# Mutations in a minibinder against a DUF6922 domain-containing protein

The target was a DUF6922 domain-containing protein from a Patescibacteria bacterium.

Target sequence: MNVVPSKFQPLFPSSNIQNLDIQGDKNYIIQTLLKNSTLDGWKWMLETYSNEDVSAVLKTSRLLTPKDVYFWGLFLHVPQSEILCLNKDLQKTPKTSWVY

Starting binder sequence: MSPAEKIKKAYERALEEFGSEELAVGVAALALLDAVDEDEELVDEVLEEIKREDKRIYRLLKAAREILKEKKGEVTVEELWKEVKERIKEEEEQ

Co-folded model of the target and the binder:
């Protein structure tokens, strides 16, 4: 069965990890771990997914903080210009609707 | 590039770009875990190579490794840095 190890359940407070598919839900799993994880959880992620898969999520995520993005950009050697949350030219529509 | 060189570079880049020992130790610790996957002899070799080039980075990463082993990796970067600082402070007081 292709599931996230049970020890990592606390890192997924909104999901039962027994229902997650490592391949089918990889972008959700990666984004969750990039945002908030222990070092052991990050080690598992890096062993499970390619750097290309992790970098793709890093580049497109709207949920990561600048600290998270800087850390992962350094670790994965991803230029800041390619990361959506750091480059407003890549963002077509600001989320201004909630300010009404 | 050797694992030790990669780890040292990650530490130095984080420190130079952001002035953050917390980030630097975190990035370097993750790189160490990624490079040497459960081979204690290989971890020891990497740390000894780092020690020959930079004793401060060595002391920080040795402490981080010990903490990660004790907690089985169940620490965040912030928690790891706090405990690393405490261990280094204790060593300086001896």
């Amino acid at each position: 069965m292709n599931v996230v190890p049970s020890k990592f359940q606390p890192l997924f407070p909104s999901s039962n990890i027994q229902n997650l598919d490592i391949q089918g839900d990889k972008n959700y799993i990666i984004q969750t771990l990039l945002k908030n994880s222990t070092l052991d959880g990050w080690k598992w992620m890096l062993e499970t997914y390619s750097n290309e898969d992790v970098s793709a999520v890093l580049k497109t995520s709207r949920l990561l903080t600048p600290k998270d993005v800087y850390f992962w950009g350094l670790f994965l050697h991803v230029p800041q210009s390619e990361i959506l949350c750091l480059n407003k030219d890549l963002q077509k529509t600001p989320k201004t609707s909630w300010v009404y | 590039m050797s694992p030790a060189e990669k780890i040292k570079k990650a530490y130095e880049r984080a420190l130079e770009e952001f002035g953050s020992e917390e980030l630097a130790v975190g990035v370097a610790a993750l790189a160490l875990l990624d490079a040497v996957d459960e081979d204690e002899e290989l971890v020891d070799e990497v740390l000894e190579e780092i020690k020959r080039e930079d004793k401060r980075i060595y002391r920080l990463l040795k402490a981080a490794r010990e903490i990660l082993k004790e907690k089985k990796g169940e620490v965040t970067v912030e928690e790891l840095w706090k405990e690393v600082k405490e261990r280094i402070k204790e060593e300086e007081e001896q």

All structures and binding outcomes described here were computed, and none was measured.

## Step 1: V27→Q

The first mutation was V27→Q, in helix 2 of the binder, where valine lay against target F71 and F75. It was predicted to help binding greatly and was carried forward.

Q27 kept both aromatic neighbors, reached target L74 and formed a hydrogen bond to the backbone of target F71, although binder L23 lost its contact with that residue. The gain probably arose because glutamine is long enough to pack along nonpolar side chains while its amide donates a hydrogen bond, which valine's side chain cannot do.

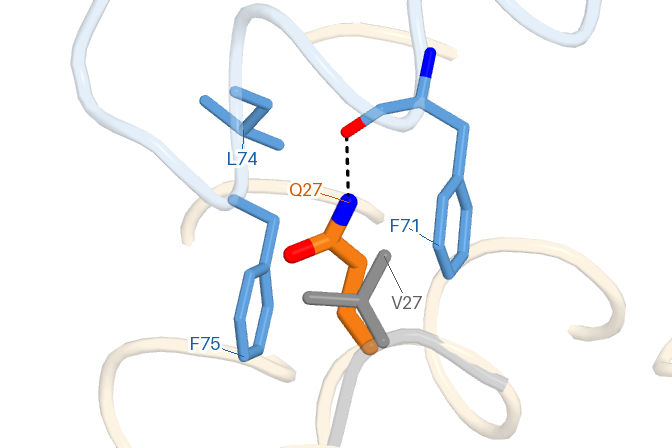
Binder V27→Q beside target F71, L74 and F75, with the old side chain in gray, the new one in orange and target residues in blue. Each close-up shows one of several predicted models, with close polar atoms joined by dashes; some don't hold up in repeat predictions, and the text doesn't count them.

## Step 2: Q27→E

Q27→E replaced the binder glutamine that bonded to the backbone of target F71 and packed among F71, L74 and F75. Judged against the best design so far, it was predicted to confer greatly diminished binding, and Q27 was retained.

The variant could not be placed reliably on the target. Glutamate has nearly the shape of glutamine, but its carboxylate cannot donate a hydrogen bond and would bring a charge into nonpolar surroundings. Either difference could account for the loss.

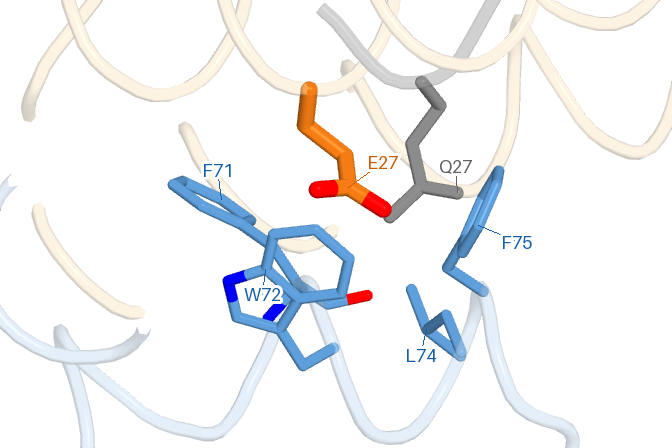
Binder Q27→E with target F71, W72, L74 and F75.

## Step 3: E74→Y

Binder E74, a loop residue close to the like charge of target D40, was changed to tyrosine. Under E74→Y, predicted binding was far worse, and the mutation was discarded.

No dependable bound arrangement emerged. Removing a repulsion might have seemed useful, and the contacts do not explain the result. One possibility is that a large aromatic ring was poorly accommodated in this loop.

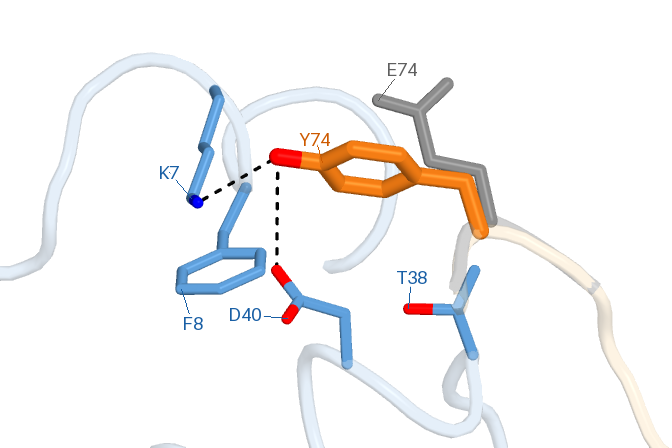
Binder E74→Y with target K7, F8, T38 and D40.

## Step 4: L30→A

This step concerned L30→A in binder helix 2, where leucine nestled among target L39, W42, L46, W72 and F75. The mutation was predicted to hurt binding severely and was not kept.

The model gave no trustworthy position for the binder. Alanine's methyl group would leave most of this hydrophobic pocket empty, suggesting that the interface depended on a large nonpolar side chain here.

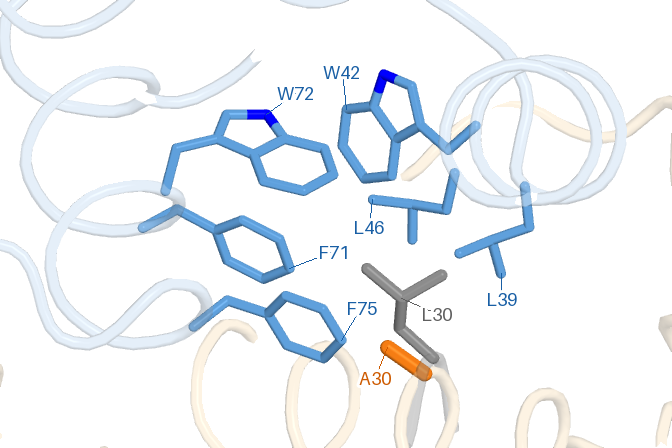
Binder L30→A, laid onto the earlier design's pose, with target L39, W42, L46, F71, W72 and F75.

## Step 5: D34→L

D34→L lay one turn further along binder helix 2, where aspartate only grazed target F75. Relative to the best design so far, it conferred improved predicted binding and was carried forward with Q27.

L34 packed against target K43, L46 and F75. Leucine probably extended the hydrophobic contact around binder L30, covering nonpolar surface, including the aliphatic stem of the lysine, for which a short, charged side chain was a poor partner.

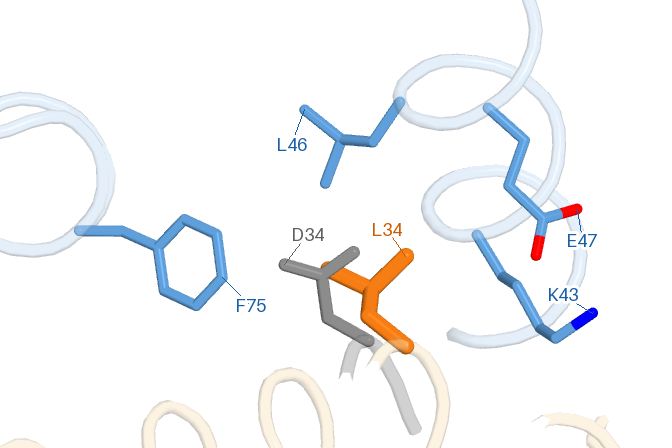
Binder D34→L with target K43, L46, E47 and F75.

## Step 6: G26→Y

Binder G26, in helix 2, made only marginal contact with target F71 and was replaced by tyrosine. With G26→Y, computed binding was much worse, so glycine stayed.

The complex was no longer modelled with confidence. Glycine may have allowed the helix to approach the target closely, leaving too little room for an aromatic ring.

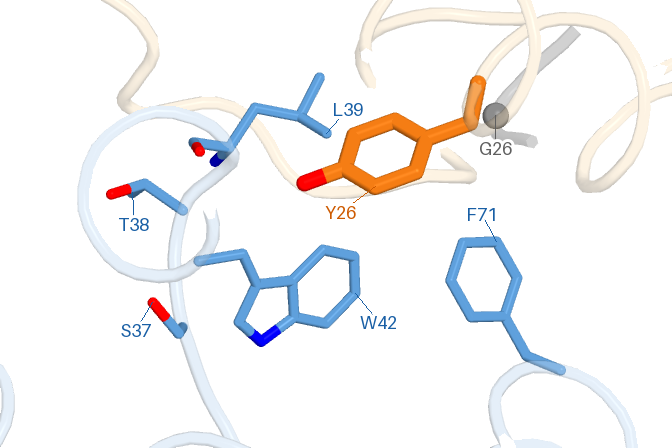
Binder G26→Y, laid onto the earlier design's pose, with target S37, T38, L39, W42 and F71.

## Step 7: G73→Y

Next came G73→Y, at a binder loop glycine whose backbone was hydrogen-bonded to the backbones of target L39 and D40. The mutation was predicted to hurt binding and was set aside.

Y73 kept the bond to D40 and packed against that residue, but the bond to L39 disappeared. The ring's bulk may have strained a loop lying tight against the target, at a cost that the added packing did not repay.

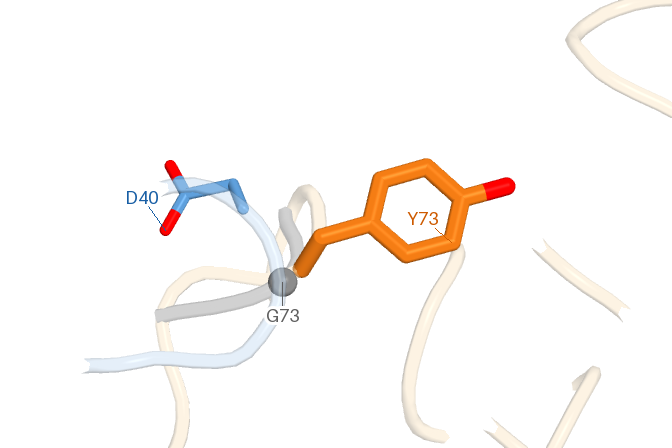
Binder G73→Y with target D40.

## Step 8: E17→L

E17→L altered a residue in binder helix 1 that just brushed target Q80. Judged against the best design so far, it conferred essentially no change in predicted binding and was not adopted.

L17 made contact with target L74. Binder R13, F18 and Q27 already lay against that leucine, so further coverage may have had little to add.

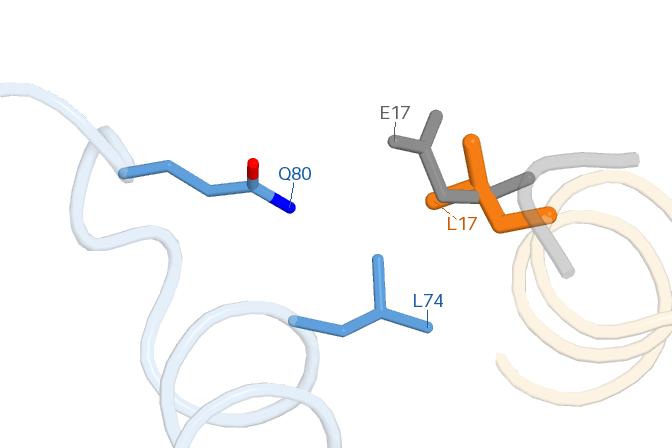
Binder E17→L with target L74 and Q80.

## Step 9: E78→A

Binder E78, in helix 5, had no persistent contact with the target and was shortened to alanine. Under E78→A, modelled binding was about the same, and glutamate was retained.

A78 likewise formed no lasting contact, consistent with a side chain that contributed little to the interface.

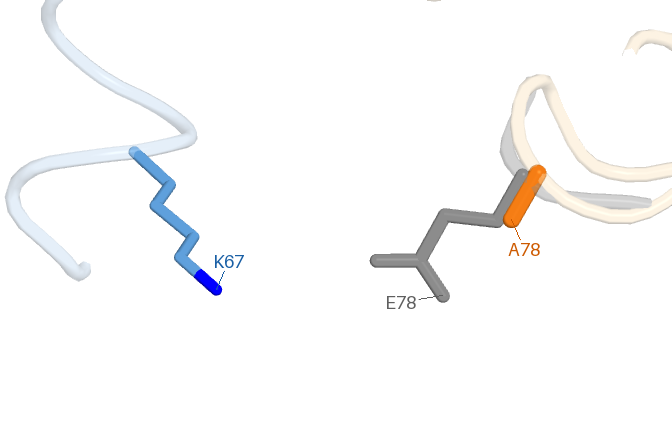
Binder E78→A with target K67.

## Step 10: V75→I

V75→I enlarged a binder loop residue that shared a backbone hydrogen bond with target L39. The mutation was not expected to change binding appreciably and was not kept.

I75 made the same bond and gained no packing. Because the interaction ran through the main chain, an extra methylene group probably mattered little.

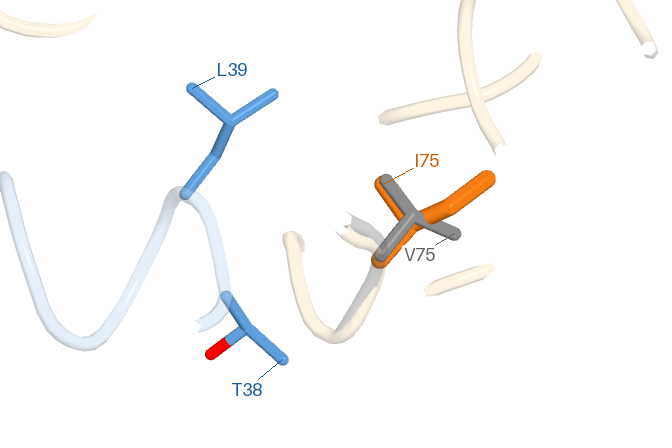
Binder V75→I with target T38 and L39.

## Step 11: L23→F

In the model of the best design so far, L23 in binder helix 2 again rested against target F71. Compared with that design, L23→F conferred no clear change in predicted binding, and leucine stayed.

F23 spread across target K67, Y70 and F71, while binder R13 lost contact with target L74. The gain and loss may have offset each other.

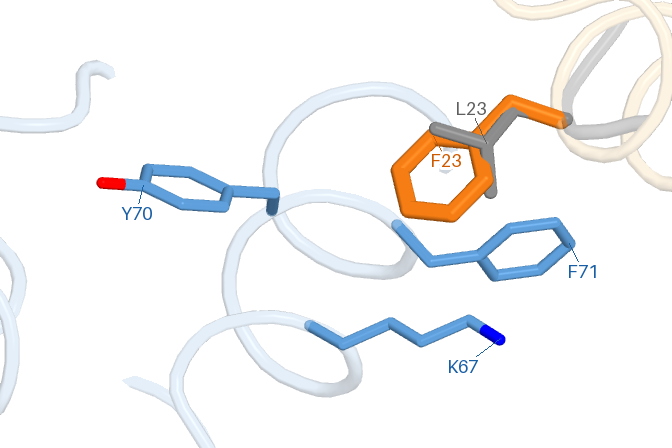
Binder L23→F with target K67, Y70 and F71.

## Step 12: A31→V

Binder A31, in helix 2, scarcely reached target F75 and was enlarged to valine. Under A31→V, predicted binding was essentially unaffected, and the mutation was not carried forward.

V31 did pack against F75. That ring was already flanked by binder Q27, L30 and L34, which may explain why another neighbor brought no evident benefit.

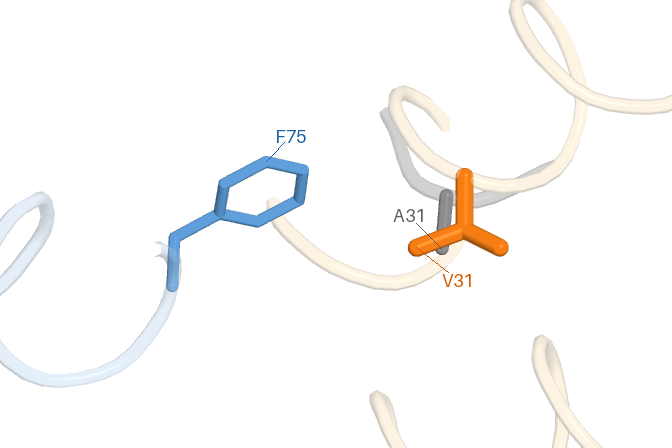
Binder A31→V with target F75.

## Step 13: G73→S

G73→S returned to the binder loop glycine with backbone bonds to target L39 and D40. It was predicted to leave binding much as it was, and glycine was kept.

Like tyrosine, serine bonded to and packed against D40 but lost the bond to L39. Elsewhere, binder F18 gained contact with target F71, whereas binder Q27, L33 and V77 lost contact with target L74, L39 and F71, respectively. Since both variants lacked the same bond, side-chain size was the likelier reason for tyrosine's penalty.

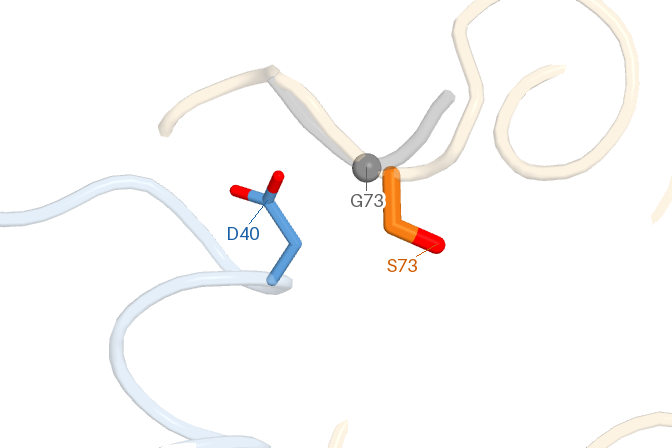
Binder G73→S with target D40.

## Step 14: L30→F

L30→F exchanged the binder leucine seated among target L39, W42, L46, W72 and F75. Judged against the best design so far, it conferred about the same predicted binding and was not adopted.

F30 kept those contacts and also reached target K43 and F71, but binder L34 no longer touched target L46. Taken with the alanine result, this suggested that the pocket needed hydrophobic bulk and that leucine already supplied enough.

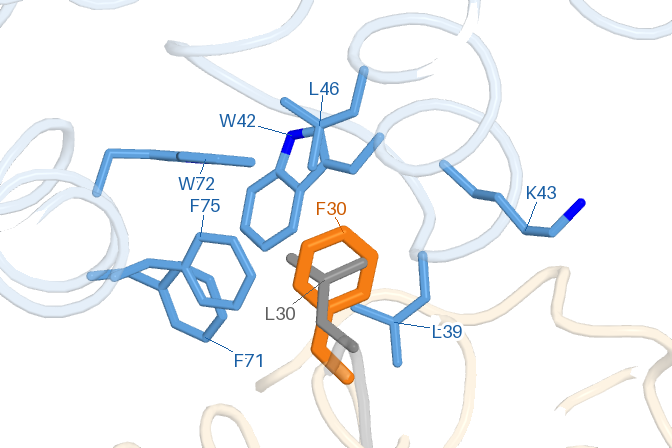
Binder L30→F with target L39, W42, K43, L46, F71, W72 and F75.

## Step 15: E74→D

Binder E74, the loop glutamate near target D40, was shortened to aspartate. Under E74→D, computed binding was effectively unchanged, so glutamate remained.

D74 still placed a negative charge close to D40. The position thus accepted either acid but not tyrosine, although these variants could not distinguish a preference for charge from an intolerance of aromatic bulk.

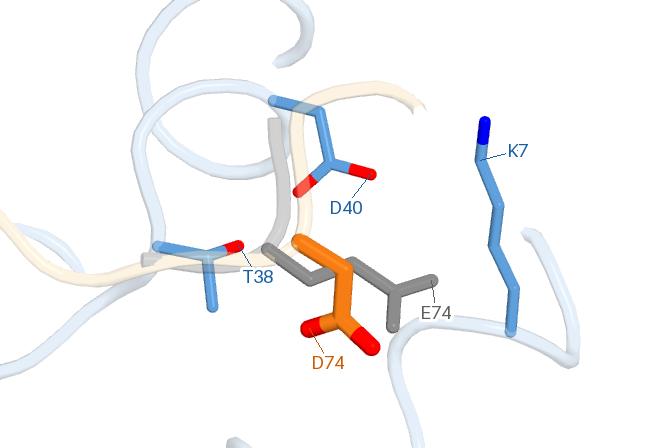
Binder E74→D with target K7, T38 and D40.

## Step 16: G73→F

This step examined G73→F, again at the binder glycine paired with the backbones of target L39 and D40. The mutation was predicted to hurt binding and was discarded.

F73 made the same contacts as tyrosine, bonding to and packing against D40 without the bond to L39. Both aromatic residues were unfavorable while serine was tolerated, which pointed to the ring rather than the hydroxyl group.

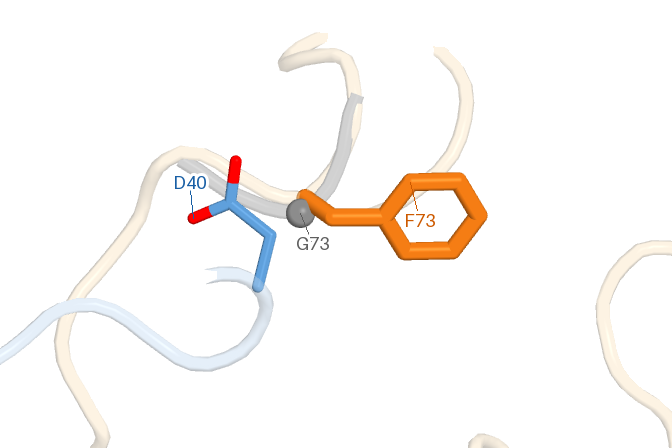
Binder G73→F with target D40.

## Step 17: V75→S

V75→S put a small polar residue in place of the binder valine whose backbone bonded to target L39. Against the best design so far, it conferred no appreciable change in predicted binding and was not retained.

S75 preserved that bond, although binder G73 lost its own bond to L39. The tolerance of both serine and isoleucine suggested that position 75 contributed mainly through its backbone.

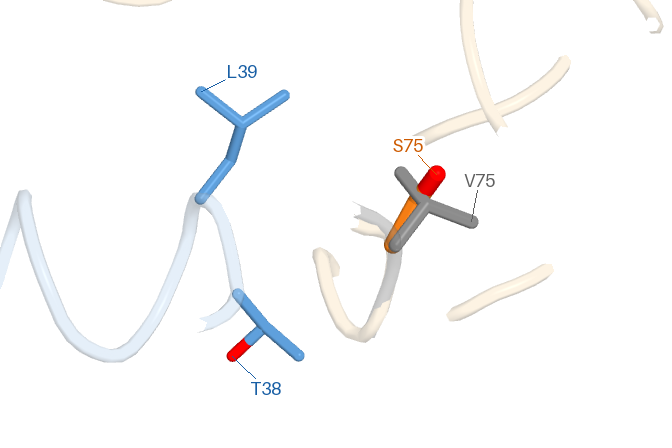
Binder V75→S with target T38 and L39.

## The final design

The best design overall carried V27→Q and D34→L. It was predicted to bind far better than the starting design, and its interface was modelled with confidence.

Final binder sequence: MSPAEKIKKAYERALEEFGSEELAVGQAALALLLAVDEDEELVDEVLEEIKREDKRIYRLLKAAREILKEKKGEVTVEELWKEVKERIKEEEEQ

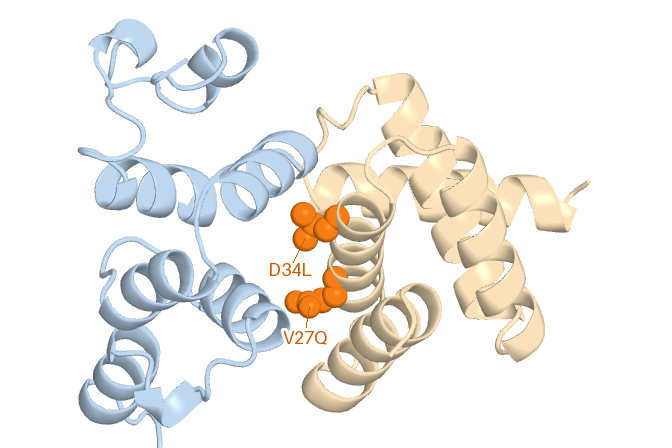
The final complex, with the target in pale blue, the binder in pale orange and the side chains that differ from the start as orange spheres.

## What the predictions favor

The predictions favored a binder that laid helix 2 across the target's hydrophobic surface. Binder position 30 needed a large nonpolar side chain, leucine or phenylalanine, among target L39, W42, L46, W72 and F75. Leucine at position 34 extended that packing toward target K43. At position 27, the best residue tried was glutamine, a neutral donor that bonded to the backbone of target F71 while packing against F71, L74 and F75.

Alongside the helix, binder G73 and V75 made backbone bonds to target L39 and D40, with a small residue favored at 73 and more latitude at 75. Salt bridges from binder E22 to target K67 and from binder D37 to target K43 were also present, but their contributions were not tested.

The predictions argued against glutamate at binder position 27, alanine at 30, tyrosine at 26 or 74, and tyrosine or phenylalanine at 73. Added hydrophobic contact at positions 17, 23 and 31 brought no predicted gain, so new packing appeared useful mainly where it replaced a poorly matched side chain beside the hydrophobic pocket.